The target is the reductase component of 4-hydroxyphenylacetate 3-monooxygenase from Komagataeibacter saccharivorans.

Target sequence: MTDTNPLKKKFLDAMRSVATPVSVVTTDGPGGRFGLTVSSFNSVSADPPVISVCINQRSPMIAALARNGRMNVNVLTETGGEIASVFAGQAGRFSAFDFACATWARDDAGLPVLDDALSTFSCAITATIPTGSHMVFLCAVESVNSRDAHTLLHYRREFCRPVSILSH

Starting minibinder sequence: SRREEIKETIKNLKELFAELEKLAEELEDMLENDPDADPDETKELIGYTRKFQGVIERNIKELEAEL

Predicted complex (target, then binder):
């Protein structure tokens, strides 16, 4: 039945070739402590600072975020492939979604901050917009921690690292 | 108190577990009975939901051990 929509197939095929940074969304509060790997993080505005994240409307993360009202976006570095896999639901050395795979601090609101993140955006959720199969979260950024490292990319179903094509 | 905060967190986690049980049942019904649902996506969501429930159960057991 879904195979009768050729535009959807072309869309998904094309999107696999768009390299995206990999992040782990984390939350804690009345709805509990959870993390989920996404590649849908995007900047919306610098003034005021706003980001967006898209999550499948049927994901269990939706209920947790609704109860907590806050998220952190932890952008992964090129060495974060195992962390990305754990929070994408893959078991290995660690159970799926297990925070023991990494070292965490807490921000002022008590949410997990990944110690090894490239950047962490600590946010309050200000709007939720159902769009097709996904929920778009608009998030007001209240603080940012960052460091000098290379981002982890998702490209053609693989984790990749950026490589500069200009040396001079 | 710390003991009452732990009990409240356990209560909230049990409520979320029940909500996720309903979600998993709806997804399982959708997989079986909705010809328009994408079966691979639906199976993935069922898997995520059950794994989140496992995390909730582990967290509840750890909190109960502190009481």
């Amino acid at each position: 039945m879904t195979d009768t929509n050729p535009l959807k197939k072309k869309f998904l095929d094309a999107m696999r070739s768009v390299a995206t940074p990999v992040s782990v969304v984390t939350t804690d509060g009345p709805g509990g402590r959870f993390g989920l790997t996404v590649s849908s993080f995007n900047s919306v505005s610098a003034d005021p600072p706003v980001i967006s994240v898209c999550i499948n409307q049927r994901s269990p993360m939706i209920a947790a975020l609704a109860r907590n009202g806050r998220m952190n976006v932890n952008v992964l570095t090129e060495t974060g492939g195992e962390i990305a896999s754990v929070f994408a639901g893959q078991a290995g050395r660690f159970s799926a979604f297990d925070f023991a795979c990494a070292t965490w601090a807490r921000d002022d609101a008590g949410l997990p901050v990944l110690d090894d993140a490239l950047s962490t955006f600590s946010c309050a959720i200000t709007a939720t917009i159902p769009t097709g199969s996904h929920m778009v979260f608009l998030c007001a950024v209240e603080s940012v921690n960052s460091r000098d490292a290379h981002t982890l990319l998702h490209y053609r179903r693989e984790f990749c690292r950026p490589v500069s094509i200009l040396s001079h | 108190s710390r003991r009452e905060e732990i009990k409240e967190t356990i209560k909230n986690l049990k409520e979320l577990f029940a909500e996720l049980e309903k979600l998993a049942e709806e997804l399982e019904d959708m997989l079986e009975n909705d010809p328009d649902a994408d079966p691979d996506e639906t199976k993935e969501l069922i898997g995520y939901t059950r794994k989140f429930q496992g995390v909730i159960e582990r967290n509840i057991k750890e909190l109960e051990a502190e009481l």

All structures and binding changes described here are computed predictions, not laboratory measurements.

Is a colleague right to expect that changing the binder's Glu41 to Ser weakens binding relative to the starting design?

Result: Yes, predicted binding is weaker. Glu41, in the second helix, hydrogen bonds to target Asn56, which the shorter serine may not reach. The edited binder cannot be placed reliably, so that reason is tentative. The starting design remains the template, the best design so far and the basis of each comparison.

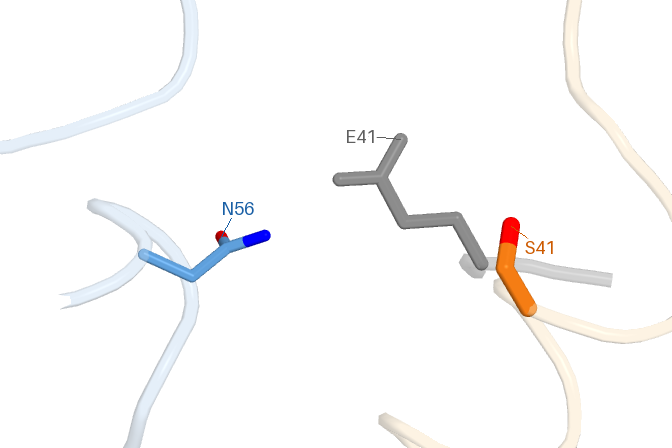
Glu41 to Ser near target Asn56, with the old side chain gray, the new one orange and the target residue blue. Here and below, any dashes link polar atoms that lie close in one sampled model; the description keeps to bonds found in a majority of the models.

Does changing the binder's Ala37 to Ser damage binding?

Result: It doesn't; predicted binding holds steady. Neither residue makes a lasting contact with the target from this loop position, which probably explains the indifference. The template keeps alanine.

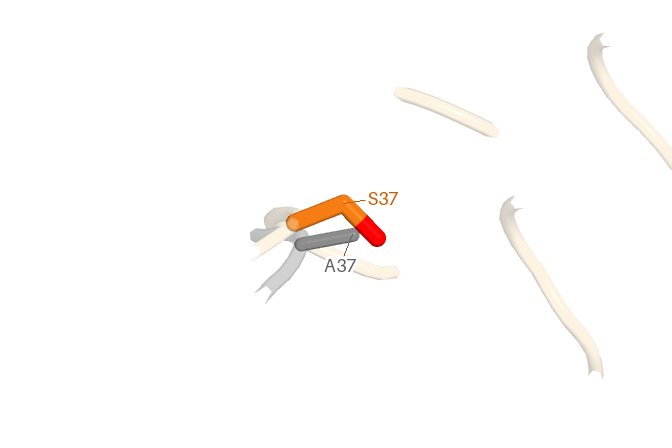
Ala37 to Ser, with no target residue close enough to be drawn.

How do the binder edits Glu15 to Pro and Leu20 to Val look for binding?

Result: Poor; predicted binding deteriorates, and neither edit is kept. In the first helix, Glu15 forms a salt bridge with target Arg67, and Leu20 rests against target Pro60. Proline removes the charge and tends to disrupt helices, while valine has less reach than leucine. Either could be responsible, and the new binding geometry is uncertain.

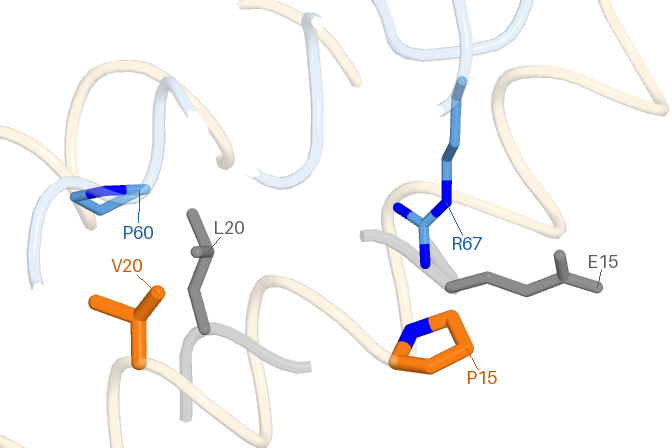
Glu15 to Pro and Leu20 to Val, with target Pro60 and Arg67.

Is it true that changing the binder's Val55 to Ala gives poorer binding than the template?

Result: No, it is predicted to bind far more strongly, and this design becomes the template. Valine in the second helix packs against target Phe34, whereas alanine only grazes target Phe97. Elsewhere, binder Thr9 meets target Pro30, and binder Asn12 gains packing and a hydrogen bond with target Arg67. Binder Glu19 loses its salt bridge to that arginine, and binder Met30 and Leu45 leave target Arg58. The smaller side chain may let the helices settle into a better fit.

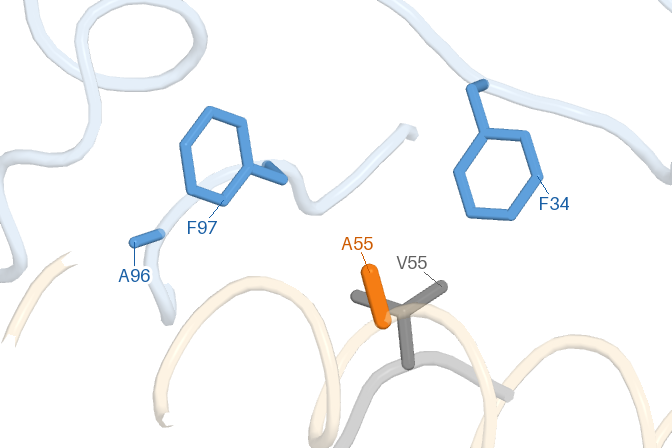
Val55 to Ala, with target Phe34, Ala96 and Phe97.

Do the binder edits Lys51 to Phe and Arg58 to His harm binding?

Result: They do; predicted binding suffers greatly, and the template stands. Lys51 hydrogen bonds to the backbone of target Gly89 and lies against target Ala96 and Phe97. Binder Arg58, also in the second helix, bonds to the backbone of target Ala96 and touches target Asp98. Rings probably cannot mimic these long, flexible donors, but there is no dependable pose to check, and the two effects cannot be separated.

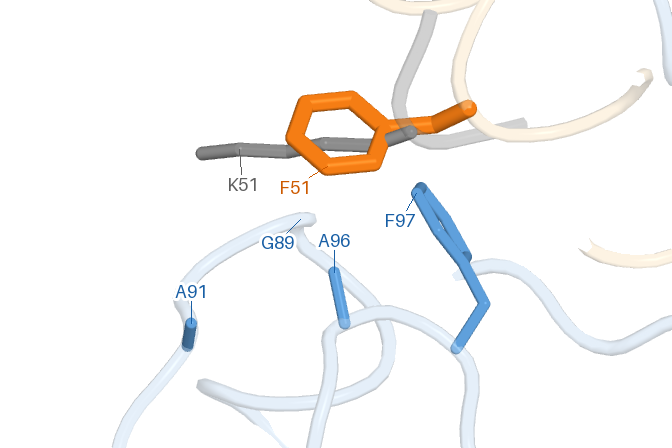
Lys51 to Phe, with target Gly89, Ala91, Ala96 and Phe97.

How does binding look with the binder edits Leu23 to Arg and Tyr48 to Leu?

Result: Promising: predicted binding improves, and both edits join the template. Leu23, in the first helix, hardly reaches target Arg58, whereas arginine hydrogen bonds to that residue's backbone, despite bringing two positive charges close. In the second helix, Leu48 preserves the tyrosine's packing against target Phe97 with less bulk. The gain could come from either edit or both.

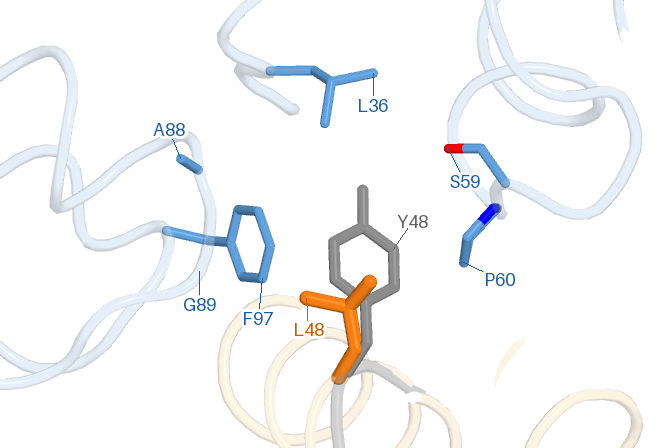
Tyr48 to Leu, with target residues including Leu36, Pro60 and Phe97.

Would a colleague be right to suspect that changing the binder's Leu16 to Asn weakens binding?

Result: No, modelled binding is stronger, and Asn16 is carried forward. Leucine in the first helix contacts target Phe34; asparagine instead sits against target Pro60 and hydrogen bonds to its backbone. Binder Phe52 also gains contact with target Leu36 and Ser59. A polar side chain plausibly suits this spot because a backbone partner lies within reach.

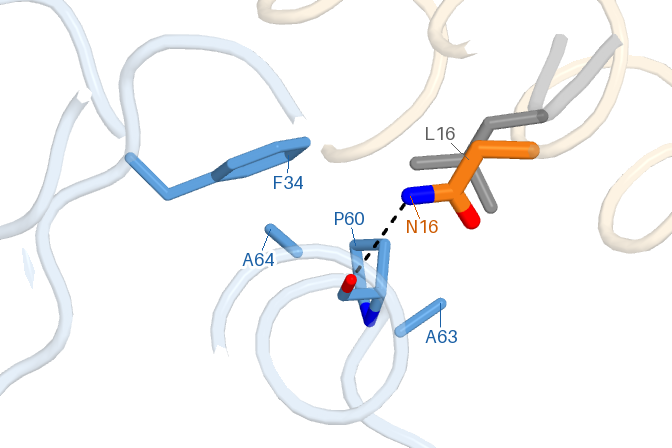
Leu16 to Asn, with target Phe34, Pro60, Ala63 and Ala64.

Is binding damaged by the binder edits Arg23 to Trp and Phe52 to Met?

Result: It isn't; computed binding is about the same, so the template is retained. Tryptophan still leans on target Arg58 but lacks the backbone hydrogen bond. Methionine, in the second helix, keeps target Pro60 and Phe97 while giving up Leu36 and Ser59, and binder Arg58 parts from target Asp98. The remaining packing may suffice, although the edits could also offset each other.

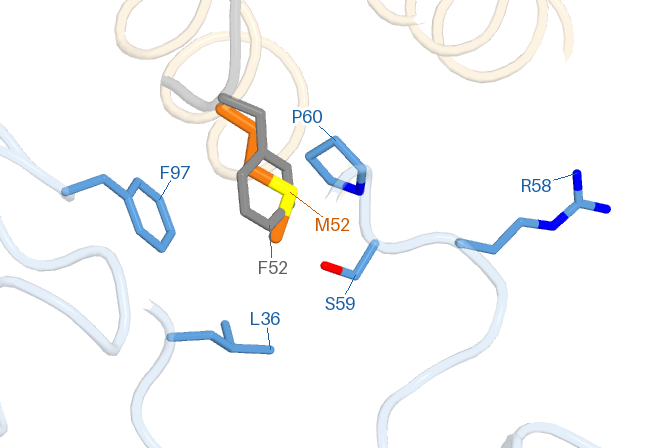
Phe52 to Met, with target Leu36, Arg58, Ser59, Pro60 and Phe97.

How does changing the binder's Asn12 to Asp look for binding?

Result: Very poor; predicted binding falls sharply, and the edit is dropped. From the first helix, Asn12 hydrogen bonds to target Arg67 and the backbone of target Pro30. Aspartate only brushes them, and binder Thr9, Leu13 and Glu15 lose contacts too. A negative charge beside arginine looks attractive, but aspartate cannot donate a hydrogen bond to a backbone carbonyl, which may unsettle this whole stretch.

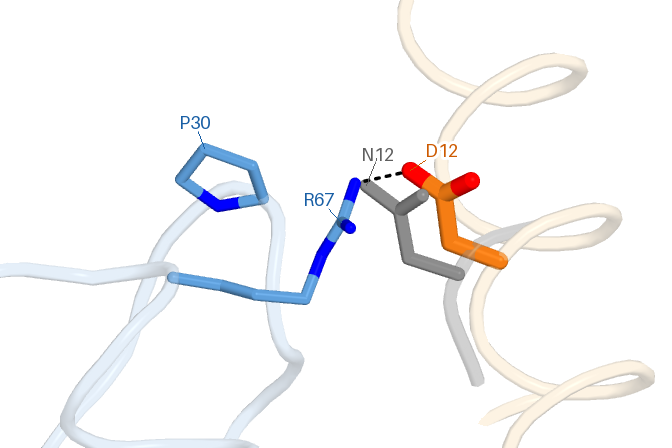
Asn12 to Asp, with target Pro30 and Arg67.

Is it true that changing the binder's Arg58 to Ile makes it bind more poorly?

Result: Yes, predicted binding is much weaker, and arginine stays. Isoleucine makes no persistent contact, forfeiting both the hydrogen bond to the backbone of target Ala96 and the packing against target Asp98. That packing also disappears in the design with Trp23 and Met52 at no apparent cost, so the hydrogen bond seems the more important loss.

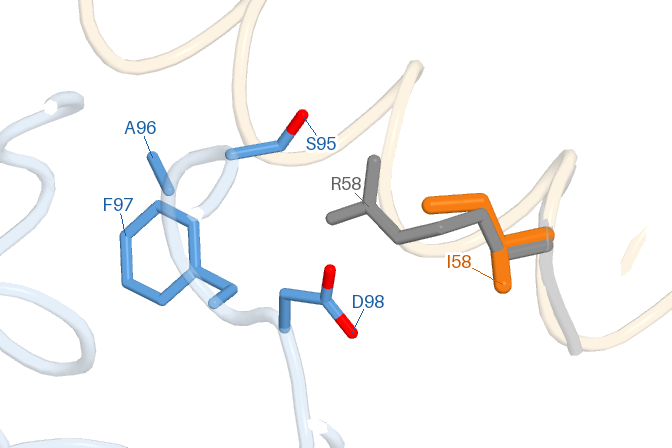
Binder Arg58 to Ile, with target Ser95, Ala96, Phe97 and Asp98.

Do the binder edits Arg23 to Ser and Leu45 to Asp impair binding?

Result: They don't; modelled binding is comparable, and the template is unchanged. In the current template, Arg23 and the second helix's Leu45 both lie against target Arg58. Serine scarcely touches it and loses the backbone hydrogen bond, while aspartate finds no stable partner despite its complementary charge. These contacts appear to contribute little.

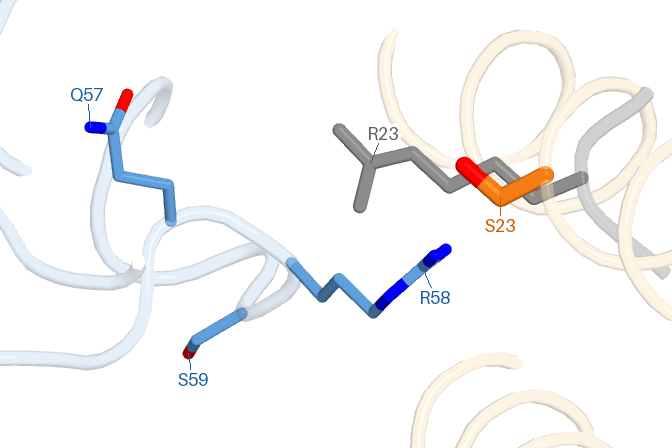
Arg23 to Ser, with target Gln57, Arg58 and Ser59.

What is the outlook for binding with the binder edits Glu8 to Lys and Glu62 to Lys?

Result: Poor; predicted binding deteriorates greatly, and neither is adopted. Glu8, in the first helix, only skims target Pro30, and lysine there has no regular contact. At position 62 in the second helix, a salt bridge with target Arg33 gives way to neighboring positive charges. Binder Asn16 also loses its hold on target Pro60. Repulsion is the likelier cause, though neither edit is tested alone.

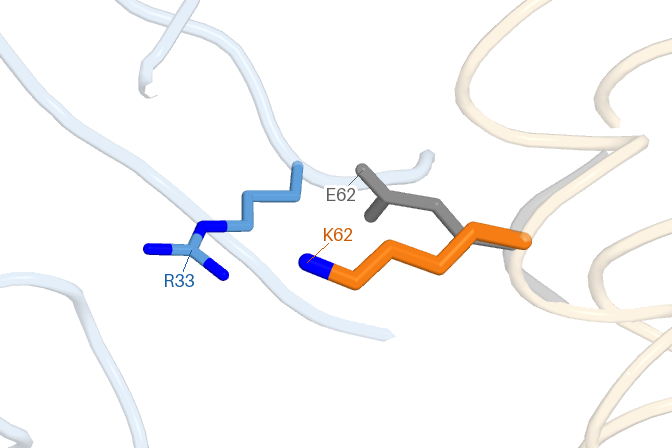
Glu62 to Lys, with target Arg33.

Does changing the binder's Asn59 to Val weaken binding, as a colleague supposes?

Result: Yes, the predicted loss is large, and the template stands. Asn59, in the second helix, hydrogen bonds to the backbone of target Arg33, which valine's side chain cannot do. The binder shifts: its Asn16 bonds to target Gly31 and Arg67, while its Asn12 lets go of that arginine. The original bond may help hold the binder in register.

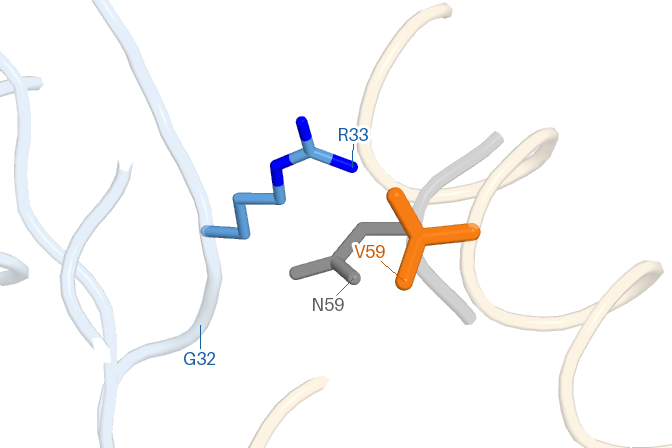
Asn59 to Val, with target Gly32 and Arg33.

Does changing the binder's Asn59 to Met damage binding?

Result: It does; computed binding suffers badly, and asparagine stays. Methionine reaches target Arg33 and packs against it, but the backbone hydrogen bond is gone, as are the contacts of binder Asn16 with target Pro60. Together with valine, this suggests that nonpolar side chains, short or long, cannot stand in for the amide.

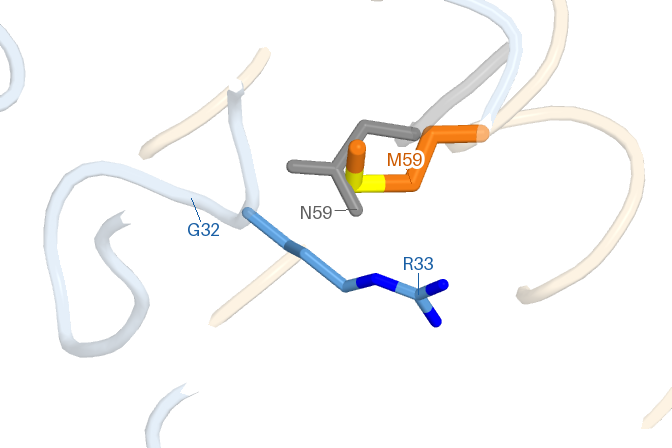
Asn59 to Met, with target Gly32 and Arg33.

How does binding fare when the binder's Leu13 changes to His?

Result: Badly; predicted binding drops steeply, and the edit is discarded. Leu13, in the first helix, nestles against target Gly32 and Phe34, but histidine keeps only the glycine contact. Binder Thr9 loses target Pro30, and binder Asn16 replaces Asn12 as a partner of target Arg67. The more polar, rigid ring probably fits beside the phenylalanine less well than leucine does.

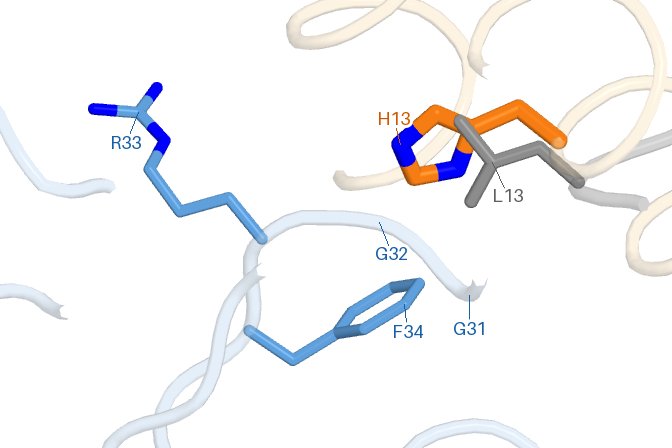
Leu13 to His, with target Gly31, Gly32, Arg33 and Phe34.

Is a colleague correct that the binder edits Leu20 to Tyr and Lys51 to Gly give poorer binding?

Result: Yes, predicted binding is far poorer, and both are left out. Tyrosine keeps the packing against target Pro60 and bonds to its backbone, but binder Asn16 loses those same interactions. Glycine gives up the bond to target Gly89 and most contact with target Ala96 and Phe97, and may loosen the helix. Both designs lacking Lys51 rank far lower, suggesting that it matters, though each carries a second edit.

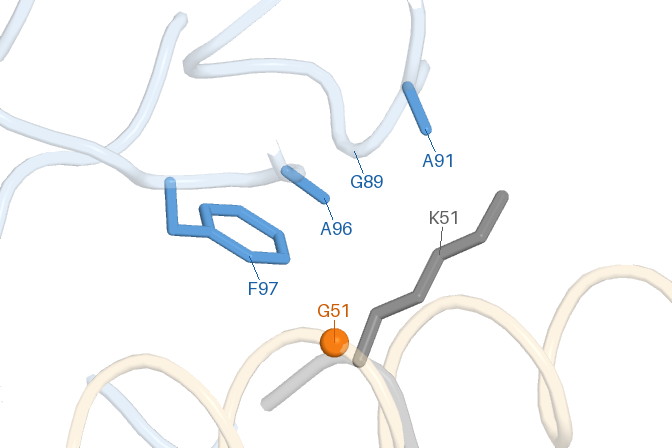
Lys51 to Gly, with target Gly89, Ala91, Ala96 and Phe97.

Does changing the binder's Arg23 to Met hurt binding?

Result: It doesn't; predicted binding is essentially level, and the template keeps arginine. Methionine packs against target Arg58 without the backbone hydrogen bond. This single edit agrees with the tryptophan and serine designs in suggesting that the bond is dispensable.

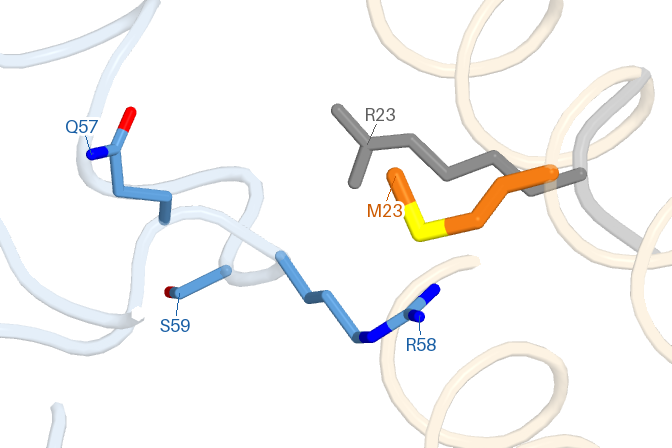
Arg23 to Met, with target Gln57, Arg58 and Ser59.

The best design in the series combines Leu16 to Asn, Leu23 to Arg, Tyr48 to Leu and Val55 to Ala. It is predicted to bind far better than the start, with a confidently modelled interface.

Final sequence: SRREEIKETIKNLKENFAELEKRAEELEDMLENDPDADPDETKELIGLTRKFQGAIERNIKELEAEL

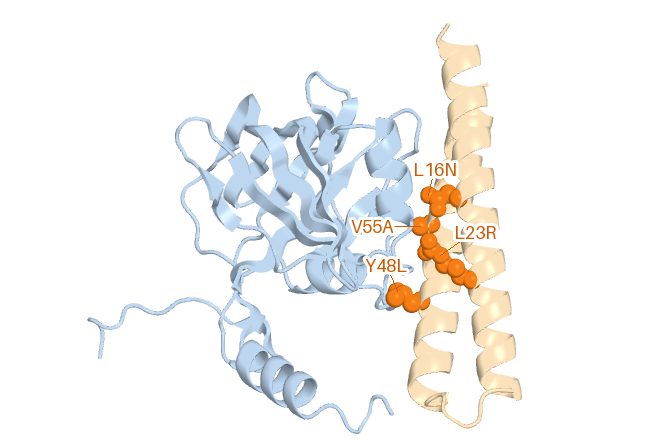
The final complex, with the target pale blue, the binder pale orange and the side chains that differ from the start as orange spheres.

Against this target, the predictions favor a binder whose polar side chains hydrogen bond to exposed backbone: Asn12 to target Pro30, Asn16 to target Pro60, Arg58 to target Ala96 and Asn59 to target Arg33. Paired edits suggest, less firmly, keeping Lys51 for target Gly89 and acidic residues at binder positions 15 and 62 opposite target Arg67 and Arg33.

For packing, they favor binder Leu13 against target Gly32 and Phe34, and a small alanine at binder position 55. Hydrophobic residues at binder positions 20, 48 and 52 cover target Pro60 and Phe97, though none is tested alone. Binder positions 23, 37 and probably 45 are tolerant. The changes to avoid, on these predictions, are an acid at 12, histidine at 13, nonpolar replacements at 58 or 59 and, more tentatively, proline at 15, removal of Lys51 or a positive charge at 62.